The starting design is a 63-residue minibinder that lays its strands and a helix against a mostly helical face of UPF0145 protein VV2_1464 from Vibrio vulnificus.

Target: MIVTTTQHIEGKKIIAYKGVIAGEAILGANLFKDLFAGIRDMVGGRSGTYERELERARTIAFQELEQKARELGANAIVGVDIDYEVLGQSNGMLMVSASGTAVVIE

Starting design: GELIIYAFYRGKMERFVYDVAVSEMETPETKARVLRDVLRFVEENRDDDDPNPDLSLYAVRRN

This is the structural model for those sequences.
Amino acid sequence: MIVTTTQHIEGKKIIAYKGVIAGEAILGANLFKDLFAGIRDMVGGRSGTYERELERARTIAFQELEQKARELGANAIVGVDIDYEVLGQSNGMLMVSASGTAVVIE
Amino acid sequence: GELIIYAFYRGKMERFVYDVAVSEMETPETKARVLRDVLRFVEENRDDDDPNPDLSLYAVRRN
């Protein structure tokens, strides 16, 4: 699926607008923290660097964005924007958000 | 609601989707399903020659 920051895709025509969509991922959330630590202990892996964790959060945000686009019957996403926001009482969480417009192109 | 688990292992990514009520997302039953699915993903992609694989796990809720 073409995912772009531009409002249009060169050589393609937008024939339908399916709506504004967003995808998010949160670093540092407590959900399943103990289960995940247990699984990592069983597997023998280690936590990645902060840079690697951020890259994975961006990957998740885009995967969720694309999934919503597919559910709407879109084959492309235009006007994509990426945002970062510190969350939580102690500012211990970082949200990565990707937004865009789901479209059909031909 | 939906509980989504992302697993990253040895350059591969898998997305597991669980259609469960919010009150059931952290039950022992749901955790057992997640554990089984992640361990299967790891076993399918394990390489004994890789001395320090990186496993990363993330949970996402969709309402």

Every structure here, and every gain, loss or tie, is computed rather than measured.

The binder's helix, along with its Ile5, Leu55, Leu57 and Ala59, covers a hydrophobic stretch of the target from Leu31 to Val43. Binder Tyr6, Phe8 and Tyr58 gather around target Ile60. Salt bridges link binder Asp54 to target Arg52 and Arg56, binder Arg15 to target Glu64, and binder Arg62 to target Glu71. Each step is made from the running best and compared with it.

Step 1, Y6F, ranks far lower than the start. The binder's ring on strand 1 still lies against target Ile60, Gln63 and Glu64, but without the hydroxyl it cannot hydrogen-bond to Glu64. Since the ring keeps its packing partners, that bond is the likely cost.

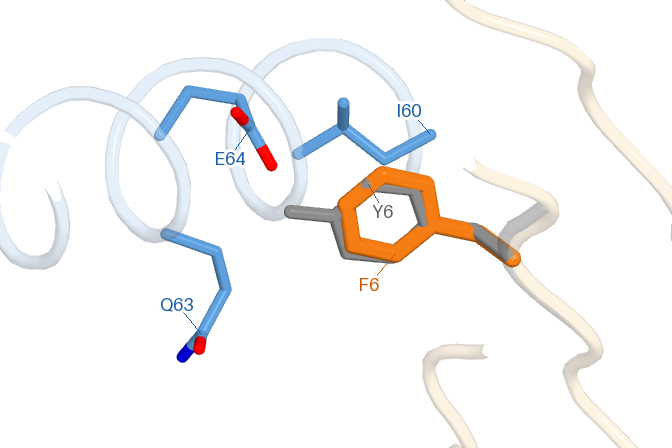
Y6F beside target Ile60, Gln63 and Glu64, with the old side chain gray, the new one orange and the target's residues blue. Throughout, dashed lines are the polar contacts of just the one model drawn; the description keeps to bonds found in a majority of the models.

Step 2 is L3I/D54E/A59L, and predicted binding is reduced. In the binder's loop, Glu54 keeps both salt bridges and reaches target Arg46 through Gly48, but also nears the like charge of target Glu53. On the strands, Ile3 only grazes target Phe32 and Leu59 loses it. Any of the three could be responsible.

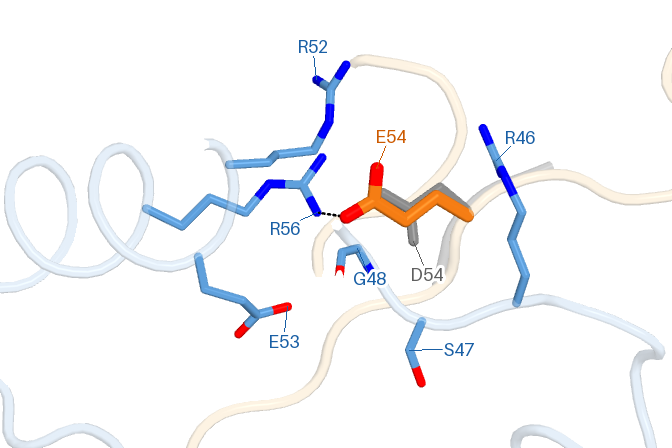
D54E among target Arg46, Gly48, Arg52, Glu53 and Arg56.

With L3I/Y6I/V60M/R62Y in step 3, predicted affinity falls steeply. The binder can no longer be placed reliably, so its new contacts are unknown. The mutations remove the groups that bond to target Glu64 and Glu71, which may contribute.

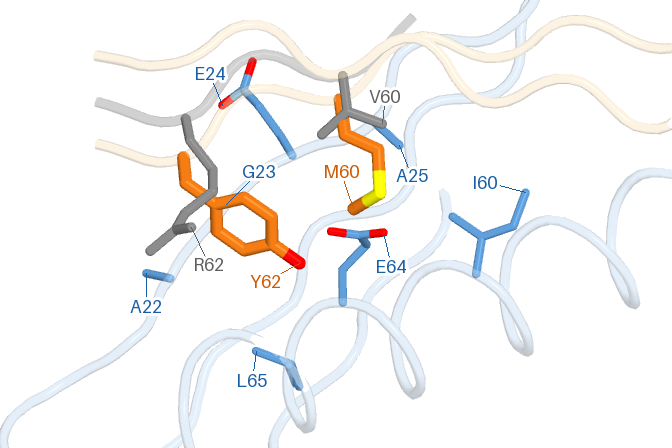
R62Y and V60M, with the old binder laid onto the new pose, near target Glu24, Ile60 and Glu64.

Step 4, Y58F, improves predicted binding. On strand 3, binder Tyr58 touches target Leu27, Arg56 and Ile60 and hydrogen-bonds to Glu53. Phenylalanine gives up the bond, keeps the packing and adds contact with target Glu53 and Ala57. A hydroxyl must shed water to enter an interface, and here its bond may not repay that cost. This design becomes the running best.

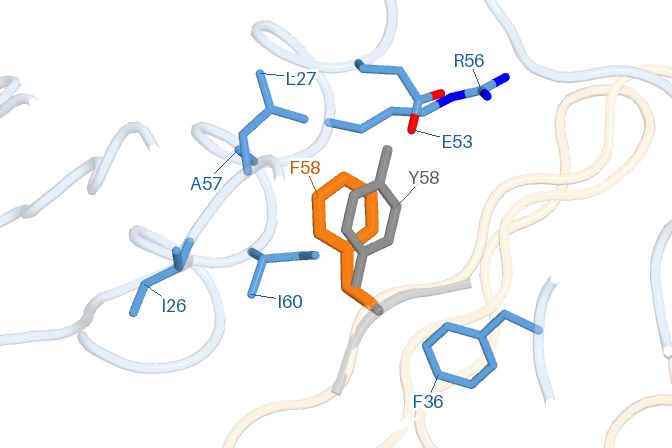
Y58F with target Leu27, Glu53, Arg56, Ala57 and Ile60.

In step 5, L39W/D54S/R61W is predicted to be very harmful. Binder Ser54 trades two salt bridges for a hydrogen bond to target Arg52 and contact with Arg46. Binder Trp61 loses target Leu31, and Trp39 on the helix touches target Val43 in place of Met42. The lost charge pairing is a plausible cause, though it is not isolated.

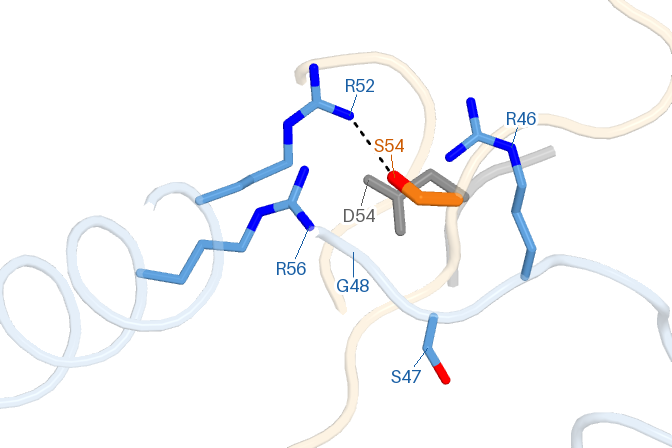
D54S near target Arg46, Arg52 and Arg56.

Step 6, F8W/D19E/L35A/V42I, leaves predicted binding essentially unchanged. Binder Trp8 holds target Arg56 and Ile60 and adds Thr59, while binder Ile42 stays on target Val43. The binder's Ala35 hardly reaches the target, and its Glu19 makes no lasting contact. The mutations could each be harmless or could cancel out, and none is kept.

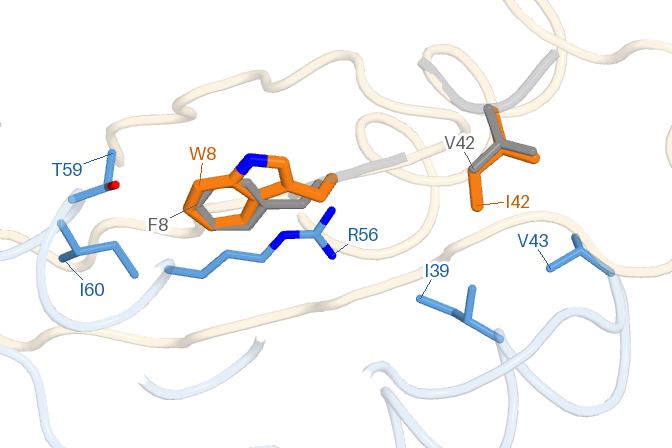
F8W and V42I with target Ile39, Val43, Arg56, Thr59 and Ile60.

Step 7 brings A21P/S23E/L35A/P53G, which ranks slightly higher. Binder Ala35 keeps target Ile39 but lets go of Met42, and binder Gly53 loses a backbone hydrogen bond with target Arg46. Pro21 and Glu23, in a binder loop, have no stable partner on the target. The contacts do not explain the small gain, but all four mutations carry forward.

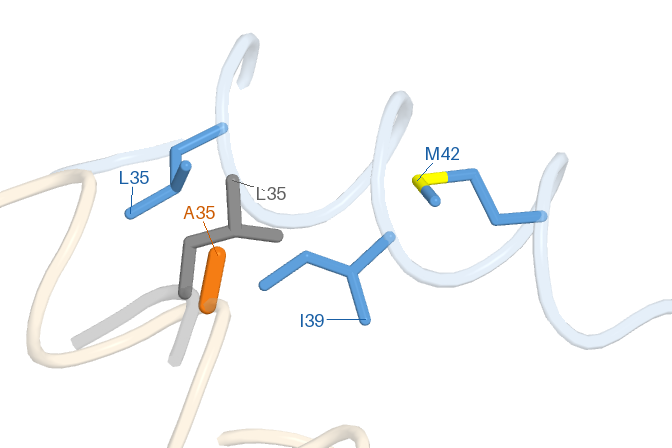
The binder's L35A beside target Leu35, Ile39 and Met42.

D54E alone, in step 8, lowers predicted affinity. The longer side chain bridges to both target Arg52 and Arg56 and lies along the target's Arg46 to Gly48 loop. However, neighboring binder Leu55 loses its packing against target Arg40 and Val43, just as in step 2. The extra reach may shift the binder's loop at the expense of more useful contacts.

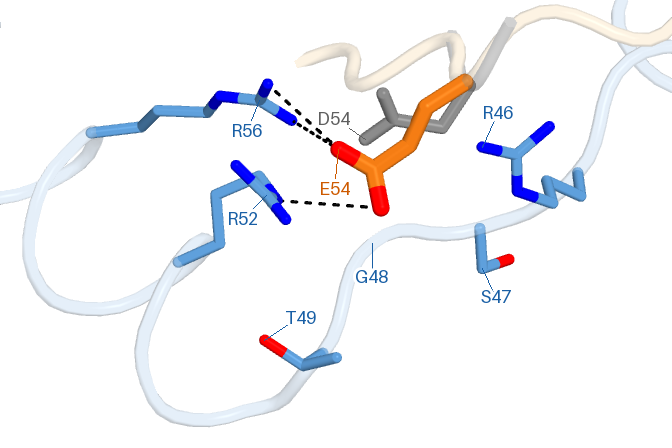
D54E with target Arg46, Ser47, Gly48, Arg52 and Arg56.

Step 9, V42W/L55E/L57Y/R62N, ranks much lower, and no trustworthy complex emerges. In the running best, binder Val42, Leu55 and Leu57 together cover target Phe36, Ile39, Arg40 and Val43. Bulk and polarity probably suit that largely nonpolar patch poorly, and binder Asn62 also lacks the charge to pair with target Glu71.

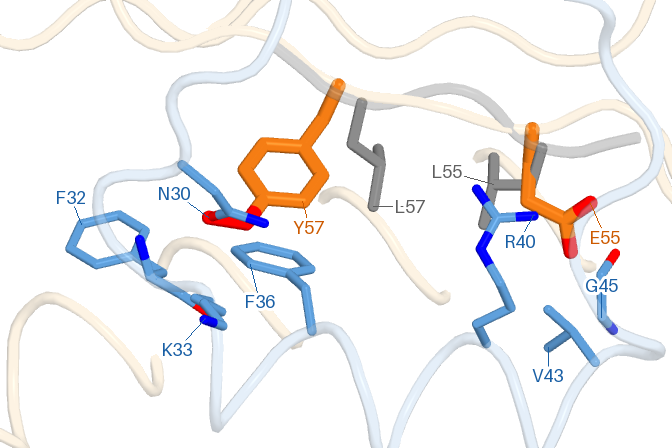
L55E and L57Y near target Phe32, Phe36, Arg40 and Val43.

For F8W/E23S/A59V in step 10, predicted binding is sharply reduced. Binder Trp8 loses target Ile60, Val59 on strand 3 exchanges target Leu31 for Ala29, and Ser23 remains out of contact. Binder Ile5 also comes off target Phe32 and Phe36. The larger side chains may be unsettling how the sheet sits.

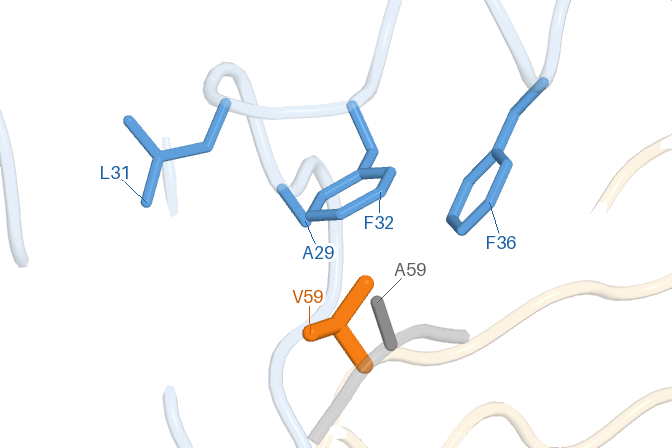
A59V among target Ala29, Leu31, Phe32 and Phe36.

Step 11 is R10N/D19E/V34I, and predicted affinity rises. On the binder's helix, Ile34 keeps valine's contact with target Leu35 and, one carbon larger, also reaches Phe32. Binder Tyr9 picks up target Val43, while positions 10 and 19 have no steady contact before or after. Fuller hydrophobic packing is a reasonable guess, although V34I is not tested alone. All three join the running best.

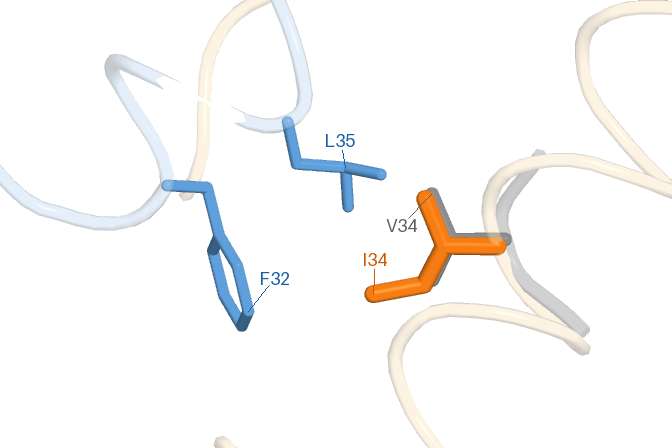
V34I beside target Phe32 and Leu35.

In step 12, F58M ranks slightly lower. Methionine keeps target Arg56, Ala57 and Ile60 and touches Glu53, but misses Leu27. A flexible nonpolar chain seems to do most of the ring's job, though not quite all, so binder Phe58 stays.

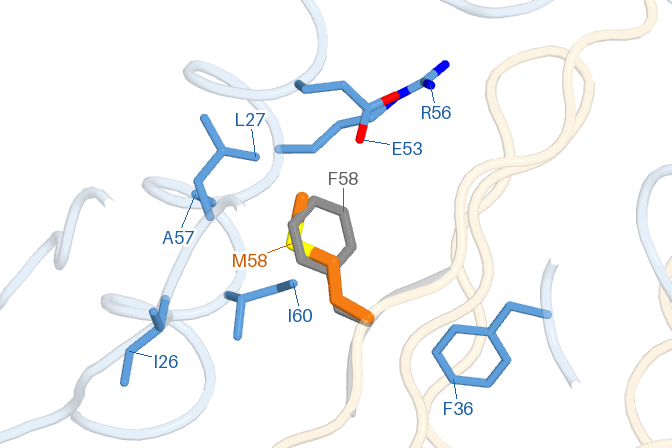
F58M with target Leu27, Glu53, Arg56, Ala57 and Ile60.

Step 13, I5W/L57I/A59V, is predicted to be strongly harmful. Binder Ile5 rests on target Phe32 and Phe36, whereas tryptophan finds no stable contact. Binder Ile57 keeps target Phe36 but loses Ile39, and Val59 retains alanine's partners. Thinner coverage of the hydrophobic stretch probably matters, but the blame cannot be divided.

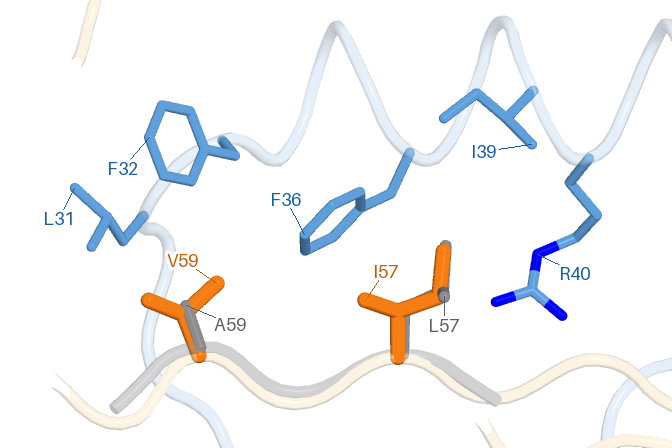
A59V and L57I near target Leu31, Phe32, Phe36 and Ile39.

With Y6I in step 14, predicted affinity falls a long way. Isoleucine touches only target Ile60, giving up Gln63 and Glu64. Both this mutation and Y6F remove the hydrogen bond to Glu64, which strengthens the inference that hydrophobic packing alone is not enough at binder position 6.

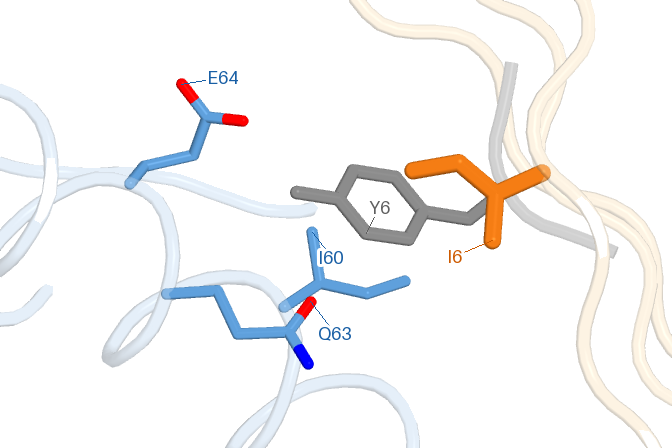
Y6I beside target Ile60, Gln63 and Glu64.

Step 15 takes F8W by itself, and it ranks far lower. Tryptophan meets the same target residues as phenylalanine, namely Arg56, Thr59 and Ile60, while adjacent binder Tyr9 loses target Val43. That hardly explains so large a drop. Because F8W is part of the neutral set in step 6, its effect seems to depend on the surrounding sequence.

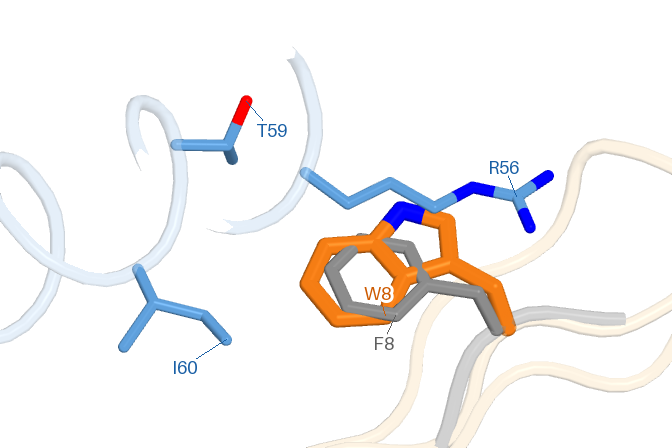
F8W against target Arg56, Thr59 and Ile60.

In step 16, D50K/L55Y/L57V greatly reduces predicted binding. Binder Tyr55 gains hydrogen bonds to the target backbone at Phe36 and Arg46 and touches Ile39, but leaves Val43. The binder's shorter Val57 loses target Ile39, and its Lys50 has no steady partner. As in step 8, new polar contacts accompany a worse result when packing nearby is lost.

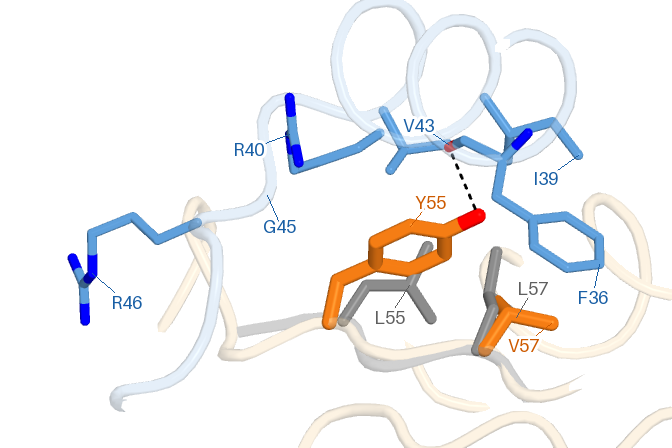
L55Y and L57V with target Phe36, Ile39, Arg40, Val43 and Arg46.

Step 17, N52L, is predicted to be harmless but brings no gain. Asn52 in the binder's loop only brushes target Gly45 and Arg46. Leu52 hydrogen-bonds to that arginine, but through its backbone, which suggests the side chain matters little. The running best keeps asparagine.

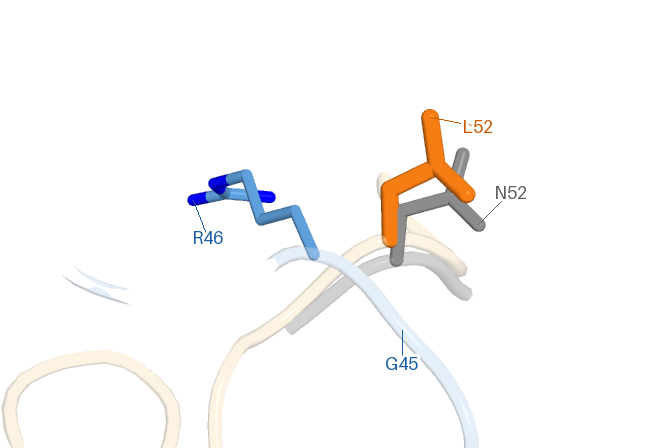
N52L beside target Gly45 and Arg46.

Step 18, Y6F/M13L/A35V/F58N, ranks much lower, with a placement too uncertain for contacts to be read. Y6F is already costly alone, and binder Asn58 puts a small polar group where a ring covered target Leu27 and Ile60. Both may contribute, and the effects of the other two are unknown.

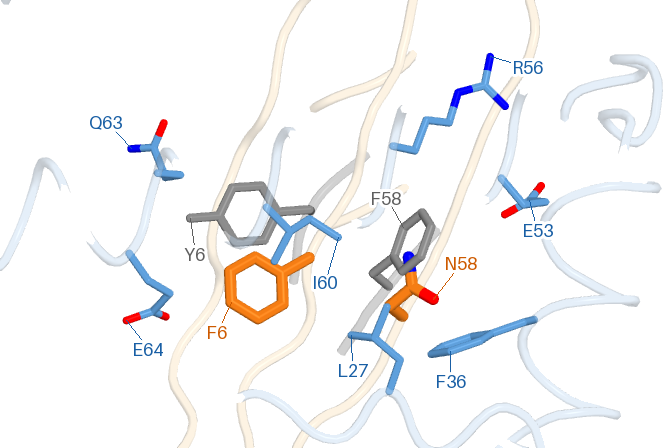
F58N and Y6F near target Leu27, Arg56, Ile60, Gln63 and Glu64.

The overall best is the design from step 11, which carries R10N/D19E/A21P/S23E/V34I/L35A/P53G/Y58F. It ranks far higher than the start, and its interface is predicted with confidence.

Best design: GELIIYAFYNGKMERFVYEVPVEEMETPETKARIARDVLRFVEENRDDDDPNGDLSLFAVRRN

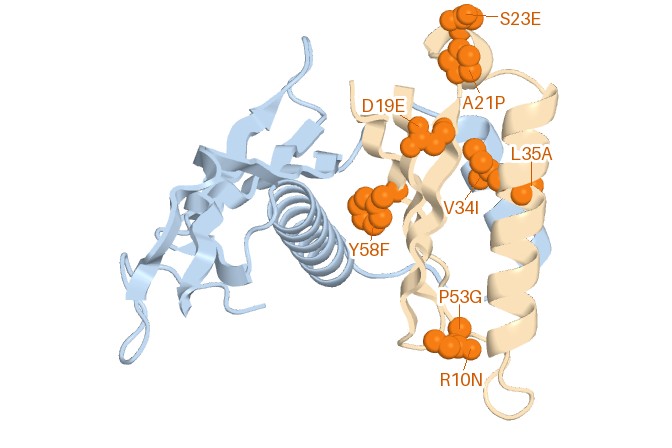
The whole final complex, with the target pale blue, the binder pale orange and the side chains that differ from the start as orange spheres.

For this target, the predictions favor three particular binder rings around target Ile60: tyrosine at position 6, whose hydroxyl reaches target Glu64, phenylalanine at 8, and phenylalanine at 58, where methionine comes close. Across the target's hydrophobic stretch from Leu31 to Val43, they favor aliphatic side chains, namely binder Ile5, Ile34, Leu55, Leu57 and a small Ala59, with alanine sufficient at 35. That evidence comes from combined mutations, so it is less certain for any one position.

Among the charges, the favored design keeps a short acid, binder Asp54, facing target Arg52 and Arg56, along with binder Arg15 and Arg62 facing target Glu64 and Glu71. The predictions argue against removing the hydroxyl at 6, lengthening the acid at 54 or placing tryptophan at 8, and against adding polar contacts at the price of the packing made by binder Leu55 and Leu57.